# Mutating a minibinder against a Planctomycetaceae nucleotidyltransferase

The binder covered a surface of strands and adjoining loops on a nucleotidyltransferase family protein from a Planctomycetaceae bacterium. This surface combined exposed hydrophobic side chains, accessible backbone and several charged residues.

Target sequence: MSTGRHKRNGGVVDLLKEALGIAKALEDAGIHYAFCGAIALAIHGYPRATKDIDILIAQDDLQSVRKILASLAYDLEAGIIPFDLGTTKERRIFRTSEAEGRSLITIDLMLVSEVFDRIWQDRELYEINAIQLQVVSRQGLIEMKKIAGRKQDWADIEALESTESNE

Starting sequence of the 84-residue binder: DDEDRAIARAAIRYVVEDQSDDDLRRALRNKEAARAFGENAFEFFRRTLGPEADFKRFKRALRALLDEPLSDEIRELIEYLLDQ

The predicted pose of the binder on its target:
């Protein structure tokens, strides 16, 4: 019995299914993107629990992607959130979530800027369950985590750098 | 009330998630960013409680949050919002 949309009840959420649904919608609309963060980490061999989906998009596509995500029930918008504002690592995300009761699935749209130019250009195509998925490269993911620099990011970098055949 | 305060707390946490104290300090010096944080937190509050939750009710909930232990940066954000 197919119940592809799950209830928000505090249990484990299958984010890969959500990510594949988003990827299909973006591909169908001809929108360029790249998964990063925990989804990219899982694709590069290091899955871990997360409630966030992180996606690089071009700044000019923001309004189109907002509409697409809203049609998929991601319509609780936190808007533009700056990180490292005023520094050479300055970057912006647009945050939106599925607004269902007790738990959220959050999408952070990382807006491509000079900081992300190389990472954006080097994105790679994968296919999972007959769905095309654009993903930052292993090196691109390492660079994004170095920019963010949180404790978990350094652990992820160590894991990514310790394997050469996981591509 | 206690529910309003809890939802205001969730709203603030949602819009500042993953921000370091330095991130918040930098953003608070940018009036456009600070206003955006406030507008988005209020939208979270209103969407959660329903259309009758107005900005005045949100500000009352924010005042109640000031009684809680908060980082200096979160306190400054709330105080900024209360001045709007």
């Amino acid at each position: 019995m197919s119940t592809g949309r799950h209830k928000r009840n505090g249990g484990v959420v299958d984010l890969l299914k959500e990510a594949l649904g988003i990827a299909k919608a973006l591909e169908d609309a001809g929108i360029h993107y790249a998964f990063c963060g925990a989804i990219a980490l899982a694709i590069h061999g290091y899955p871990r629990a997360t409630k966030d989906i992180d996606i690089l998009i071009a700044q000019d596509d923001l309004q189109s992607v907002r509409k697409i995500l809203a049609s998929l029930a991601y319509d609780l918008e936190a808007g533009i959130i700056p990180f490292d504002l005023g520094t050479t690592k300055e970057r912006r995300i647009f945050r939106t979530s599925e607004a269902e009761g007790r738990s959220l699935i959050t999408i952070d749209l990382m807006l491509v800027s000079e900081v992300f130019d190389r990472i954006w250009q080097d994105r790679e195509l994968y296919e999972i369950n007959a769905i095309q998925l654009q993903v930052v490269s292993r090196q691109g993911l390492i660079e994004m985590k170095k920019i963010a620099g949180r404790k978990q990011d350094w652990a992820d970098i160590e894991a990514l750098e310790s394997t050469e055949s996981n591509e | 009330d206690d529910e309003d305060r809890a939802i205001a707390r969730a709203a603030i946490r949602y819009v500042v998630e993953d921000q370091s104290d330095d991130d918040l300090r930098r953003a608070l010096r940018n009036k456009e960013a600070a206003r955006a944080f406030g507008e988005n937190a209020f939208e979270f509050f209103r969407r959660t409680l329903g259309p009758e939750a107005d900005f005045k009710r949100f500000k009352r909930a924010l005042r109640a949050l000031l009684d809680e232990p908060l980082s200096d940066e979160i306190r400054e954000l709330i105080e900024y919002l209360l001045d709007q």

All structures were computed, and every effect reported here came from a computed assessment of the interface, not from measurement. In each round, a script mutated the best binder so far, termed the working design, and the variant was compared with it.

## Round 1: R5V+E17K

Arg5, in the binder's first helix, had no stable target contact. Glu17, in the following loop, hydrogen-bonded through its backbone to target Arg95 but lay near the like-charged Asp52. With R5V+E17K, the predicted hold on the target tightened, and the variant became the working design.

Lys17 kept the backbone bond and formed a salt bridge with Asp52, while Val5 stayed out of contact. Turning repulsion into attraction probably explained the gain, although the mutations were not tested separately.

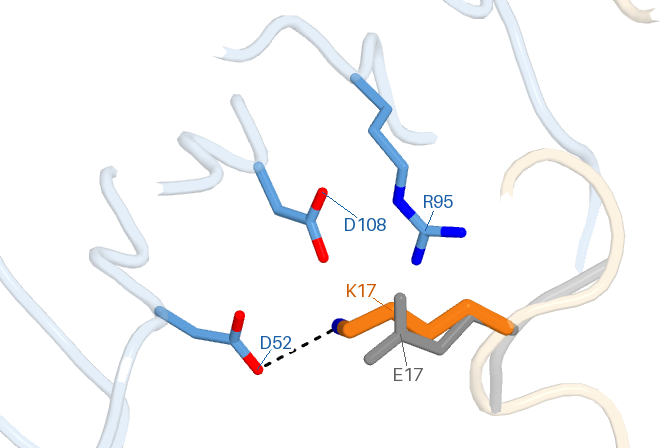
E17K is shown with target Asp52, Arg95 and Asp108, with the old side chain gray, the new one orange and target residues blue. The close-ups each come from a single predicted structure, whose polar contacts are dashed; the text counts only contacts that most of the models share.

## Round 2: F37R+F44P

In the binder's third helix, Phe37 rested against target Ile81 and Pro82, and Phe44 against Leu76. Predicted affinity was severely compromised, and the pair was discarded.

The variant could not be placed reliably on the target. Proline may have disrupted the helix, and arginine may have suited its hydrophobic neighbors poorly.

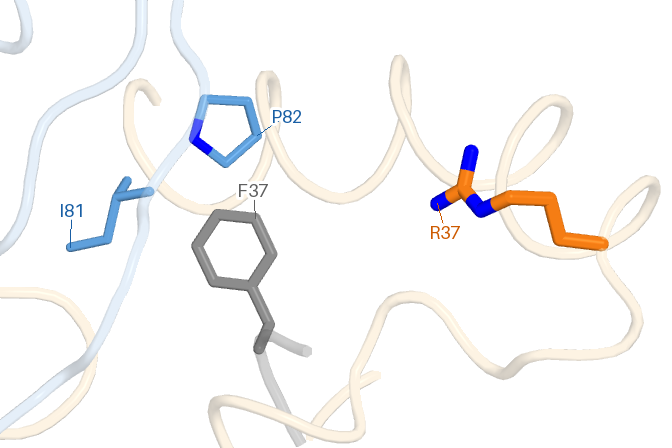
F37R is shown near target Ile81 and Pro82, with the variant laid onto the earlier design's pose.

## Round 3: T48I

Thr48, in the binder's third helix, made no persistent target contact. The T48I variant was predicted to be an improved binder and was carried forward.

Ile48 grazed target Leu76, and binder Asp23 and Arg26 gained contact with target Phe83 and Leu85, respectively. A more hydrophobic neighbor plausibly suited Leu76, though so light a contact explained the gain only partly.

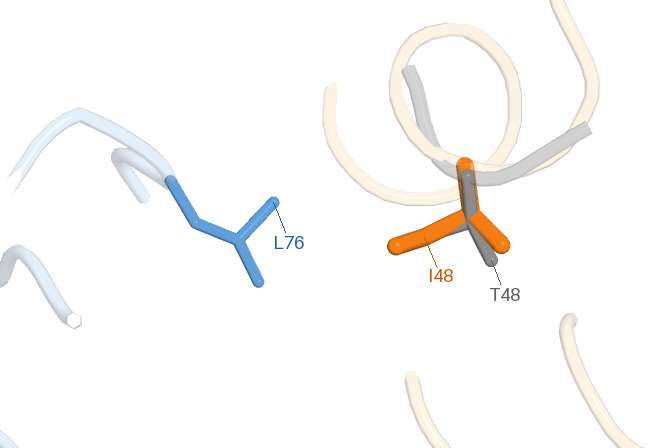
T48I is shown beside target Leu76.

## Round 4: K17F+D23E

Binder Lys17 paired with target Asp52, while Asp23, in the second helix, lay against target Phe83 and hydrogen-bonded to the Asp84 backbone. The computed effect on binding was strongly unfavorable, and neither mutation was kept.

No dependable binding arrangement emerged. Phenylalanine could not form the salt bridge, but the longer acid at position 23 may also have contributed.

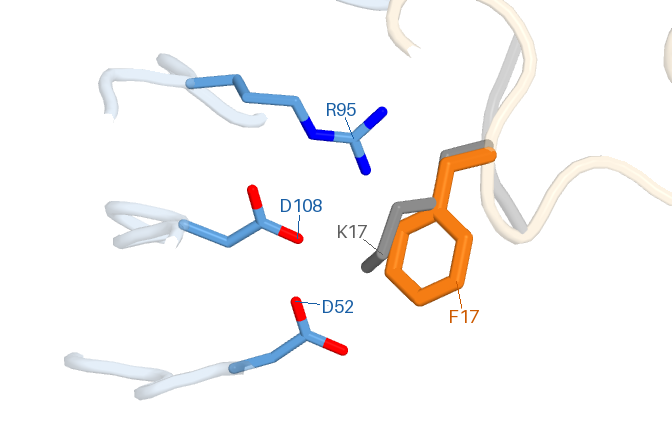
K17F is shown with target Asp52, Arg95 and Asp108.

## Round 5: Q19F+A27F

Binder loop residue Gln19 hydrogen-bonded to the backbone of target Pro82 and contacted Phe83. Ala27, in the second helix, brushed target Leu85. With Q19F+A27F, the modelled hold loosened sharply, and the working design stood.

Phe19 met target Ile81 and Phe83, and Phe27 met Pro82. These hydrophobic contacts apparently failed to offset the lost hydrogen bond or the added bulk.

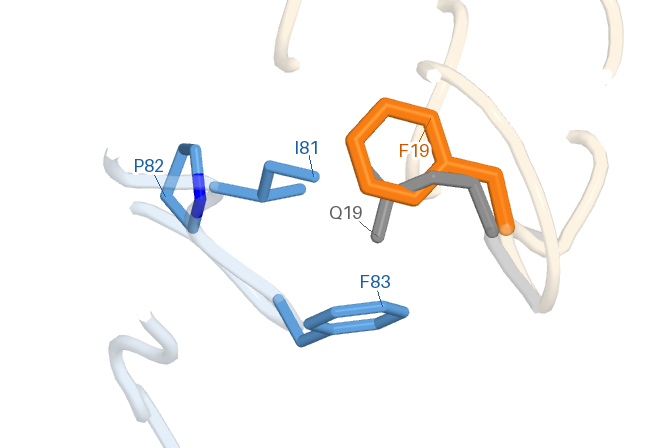
Q19F is shown with target Ile81, Pro82 and Phe83.

## Round 6: Y14N+Q19M

Tyr14, in the binder's first helix, lay against target Ala78, Arg95, Ser97 and Leu104 and hydrogen-bonded to Leu76, Arg95 and Ser97. Gln19 bonded to the target's Pro82 backbone. Predicted affinity fell steeply, and the variant was dropped.

Asn14 retained only its backbone bond to Arg95, and Met19 contacted Ile81 and Phe83 without bonding to Pro82. Either loss could have mattered.

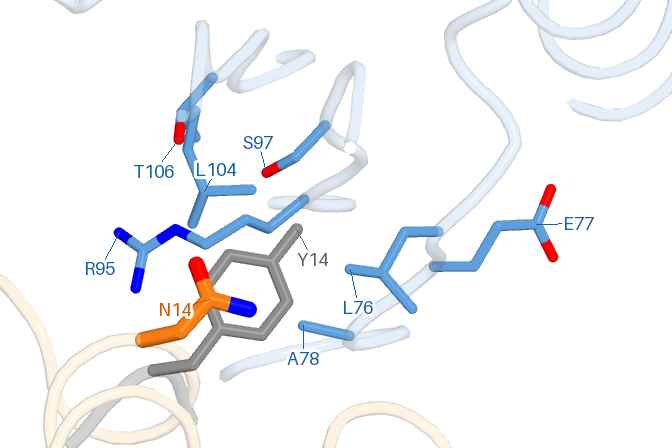
Y14N is shown with target residues including Leu76, Ala78, Arg95 and Ser97.

## Round 7: Q19R+F44K

Binder Gln19 contacted target Pro82 and Phe83, and Phe44 rested on target Leu76. The variant was predicted to be a greatly impaired binder and was set aside.

Arg19 preserved the glutamine's contacts, and Lys44 reached target Leu104 and the Leu76 backbone. However, the binder shifted, and its Tyr14 lost the hydrogen bonds to Leu76 and Ser97, a likely cost that could not be assigned to either mutation.

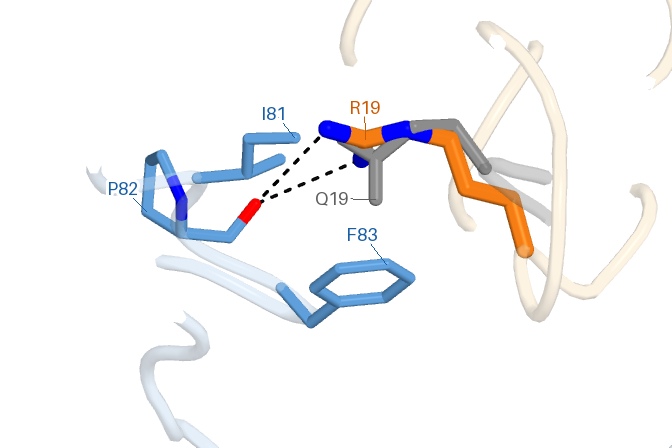
Q19R is shown with target Ile81, Pro82 and Phe83.

## Round 8: A33E

Ala33, in the binder's third helix, lightly contacted target Pro82 and Leu85. The expected effect on binding was highly unfavorable, so alanine was retained.

Glu33 pressed against both residues and bonded to the Leu85 backbone, but binder Gln19 and Tyr14 lost their bonds to the target's Pro82 and Ser97 backbones, respectively. A larger, charged residue in this hydrophobic spot seemed to unsettle contacts elsewhere.

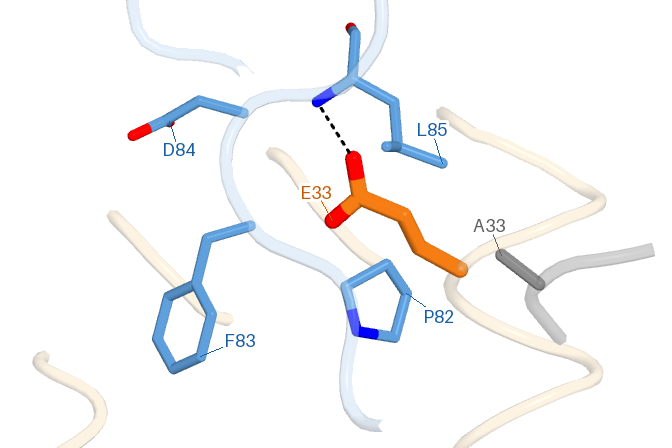
A33E is shown with target Pro82, Phe83, Asp84 and Leu85.

## Round 9: R47H+I48F

Arg47, in the binder's third helix, formed a salt bridge and a hydrogen bond with target Asp75 and, like Ile48, contacted Leu76. With R47H+I48F, the predicted hold was essentially unchanged, and the working design remained.

His47 kept only the Leu76 contact, while Phe48 lay against target Leu76 and Ala99. The extra packing may have balanced the lost polar contacts, or neither may have mattered much.

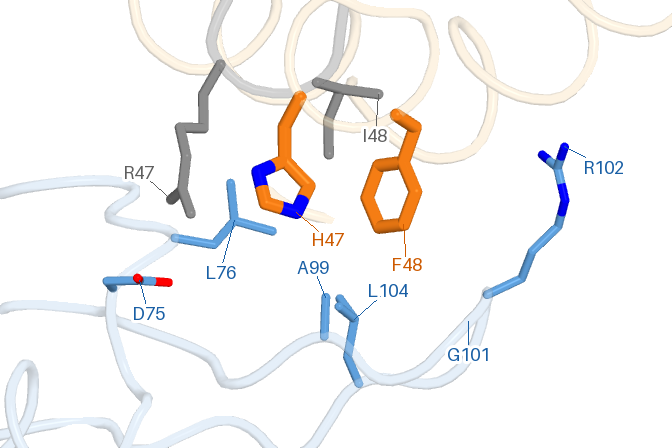
R47H and I48F are shown with target residues including Asp75, Leu76 and Ala99.

## Round 10: Y14N

Binder Tyr14, which linked the target's Leu76 and Ser97 strands, was now mutated alone. Predicted affinity was compromised, and tyrosine stayed.

Asn14 again kept only the backbone bond to Arg95. A new salt bridge between binder Lys17 and target Asp108 did not compensate, suggesting that the tyrosine's packing and hydrogen bonds were valuable in their own right.

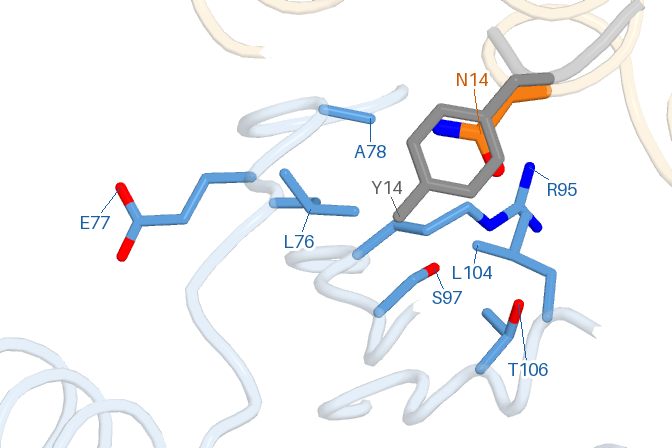
Y14N is shown with target residues including Leu76, Arg95, Ser97 and Leu104.

## Round 11: F44V

Binder Phe44 lay against target Leu76. The F44V variant was predicted to be an improved binder and became the working design.

Val44 made only glancing contact with target Leu76, Glu77 and Ala78. Binder Tyr14 gained packing against Leu76, although Arg47 lost its bond to the target's Asp75 backbone. A compact hydrophobic residue may have let the tyrosine settle more closely.

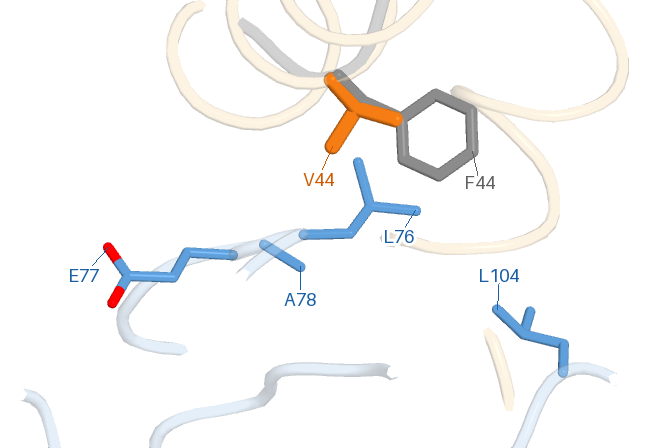
F44V is shown with target Leu76, Glu77, Ala78 and Leu104.

## Round 12: Y14N

Binder Tyr14, now resting on target Leu76 as well as Ala78, Arg95 and Ser97, was again replaced. The computed effect on binding was strongly unfavorable, and the mutation was rejected.

Asn14 hydrogen-bonded to target Ser97 and Thr106 and contacted Leu104, but no longer reached Leu76 or Ala78. Polar contacts apparently could not substitute for the ring.

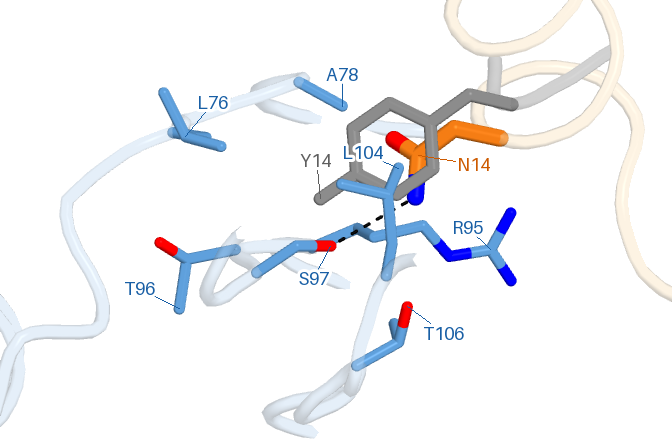
Y14N is shown with target residues including Leu76, Ser97, Leu104 and Thr106.

## Round 13: D18G

Binder loop residue Asp18 formed salt bridges with target Arg95 and Arg150 and contacted Phe83, but lay near the acidic Asp52 and Asp108. With D18G, the modelled hold stayed about the same, and the mutation was not adopted.

Gly18 merely skimmed Phe83, and binder Phe37 lost its contacts with target Ile81 and Pro82. The aspartate's attractions and repulsions may have roughly cancelled.

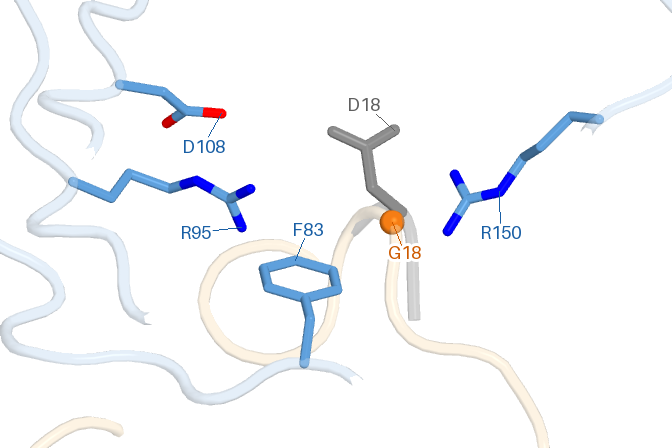
D18G is shown with target Phe83, Arg95, Asp108 and Arg150.

## Round 14: N40Y

Asn40, in the binder's third helix, hydrogen-bonded to the backbones of target Ala78 and Ile80. Predicted affinity was badly compromised, so asparagine was kept.

Tyr40 lay against Ala78 and Gly79 but made neither bond. This exposed backbone appeared to suit a small amide better than a bulky ring.

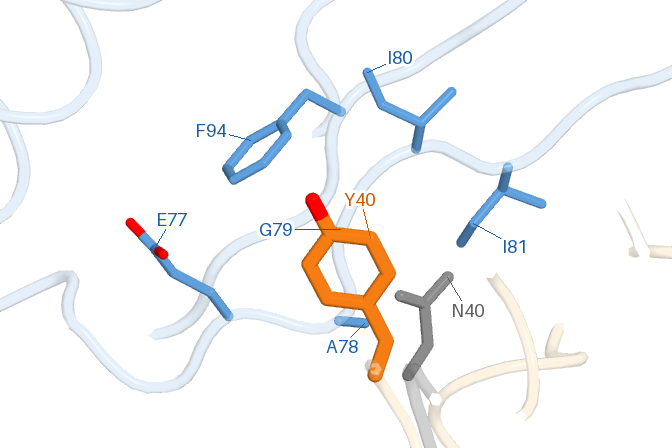
N40Y is shown with target residues including Ala78, Gly79 and Ile80.

## Round 15: V15A

Val15, in the binder's first helix, made faint contact with target Ala78, Ile81 and Arg95. The V15A variant was predicted to be a much weaker binder and was discarded.

Ala15 no longer reached Ala78, and binder Tyr14 lost its packing against target Leu76. Valine may have supported the tyrosine, although these small changes did not fully explain so large an effect.

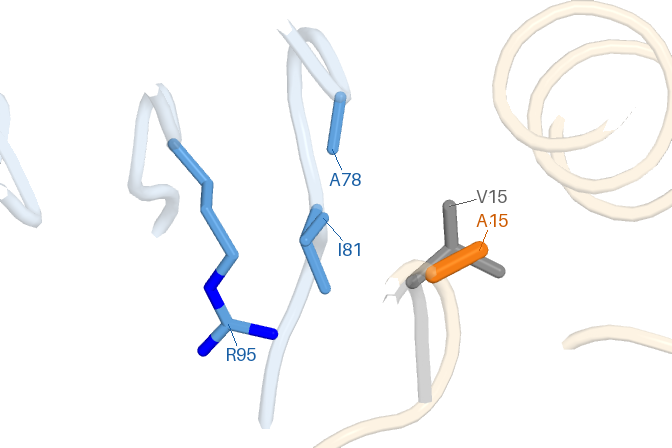
V15A is shown with target Ala78, Ile81 and Arg95.

## Round 16: K17R+F37V

Binder Lys17 paired with target Asp52, and Phe37 covered target Ile81 and Pro82. The net predicted effect on binding was negligible, and the working design was retained.

Arg17 bridged to both Asp52 and Asp108 of the target, while Val37 had no lasting contact. Either the ring was dispensable or the extra salt bridge offset its loss.

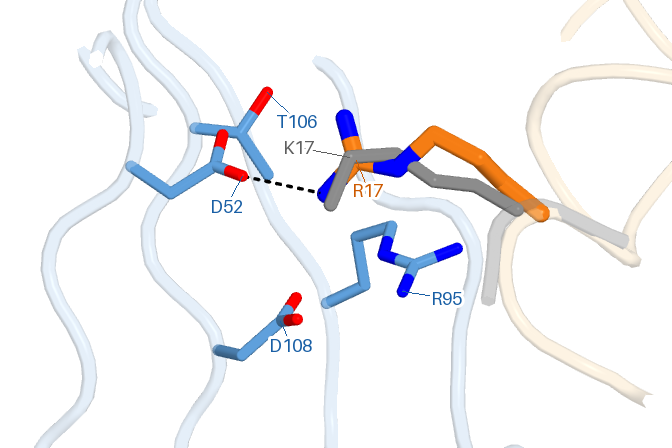
K17R is shown with target Asp52, Arg95, Thr106 and Asp108.

## Round 17: D23E+R47N

Binder Asp23 contacted target Phe83 and the Asp84 backbone, and Arg47 paired with target Asp75. With D23E+R47N, the predicted hold loosened, and the pair was not kept.

Glu23 gained a salt bridge with target Arg91 but lost the Phe83 contact and the Asp84 backbone bond. Asn47 bonded to the target's Glu77 backbone in place of its former contacts. These exchanges seemed unprofitable overall, but their separate effects were unresolved.

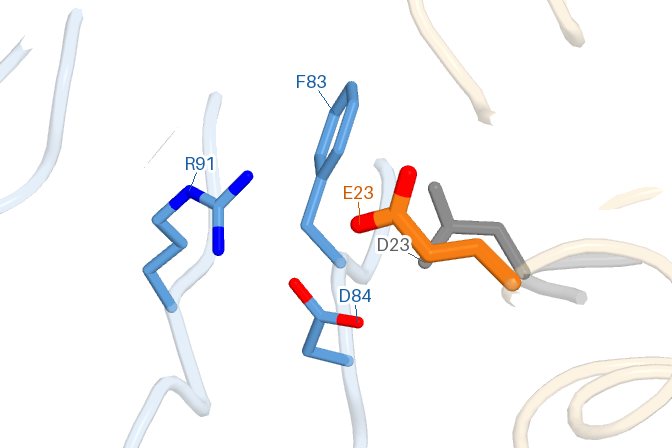
D23E is shown with target Phe83, Asp84 and Arg91.

## The resulting design

The best design carried R5V+E17K+F44V+T48I. It was predicted to bind far better than the starting design, with a confidently modelled interface.

Final sequence: DDEDVAIARAAIRYVVKDQSDDDLRRALRNKEAARAFGENAFEVFRRILGPEADFKRFKRALRALLDEPLSDEIRELIEYLLDQ

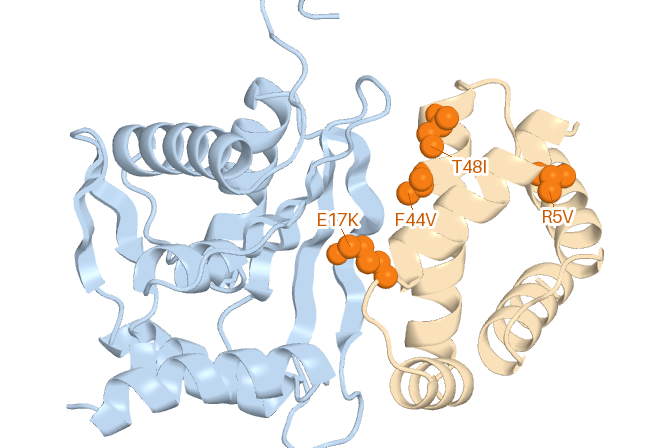
The final complex is shown with the target pale blue, the binder pale orange and the side chains that differ from the start as orange spheres.

## What the target asked of a binder

The predictions favored a binder anchored by Tyr14 between target Leu76 and Ser97, with Val15 beside it and Asn40 bonding to the Ala78 and Ile80 backbones. They favored valine at position 44 and isoleucine at 48, both near target Leu76, and probably a positive residue at 17, facing target Asp52. Binder Gln19 and Asp23, along the target's Pro82 to Asp84 stretch, seemed worth keeping, though they were only changed alongside other mutations. Asp18 was dispensable despite its salt bridges, and Phe37 and Arg47 could each be replaced in particular combinations.

The predictions disfavored shrinking binder positions 14 or 15, placing glutamate at 33 or tyrosine at 40, and, less certainly, putting proline or lysine at 44. New contacts rarely paid when they came at the expense of existing hydrogen bonds to the target's backbone.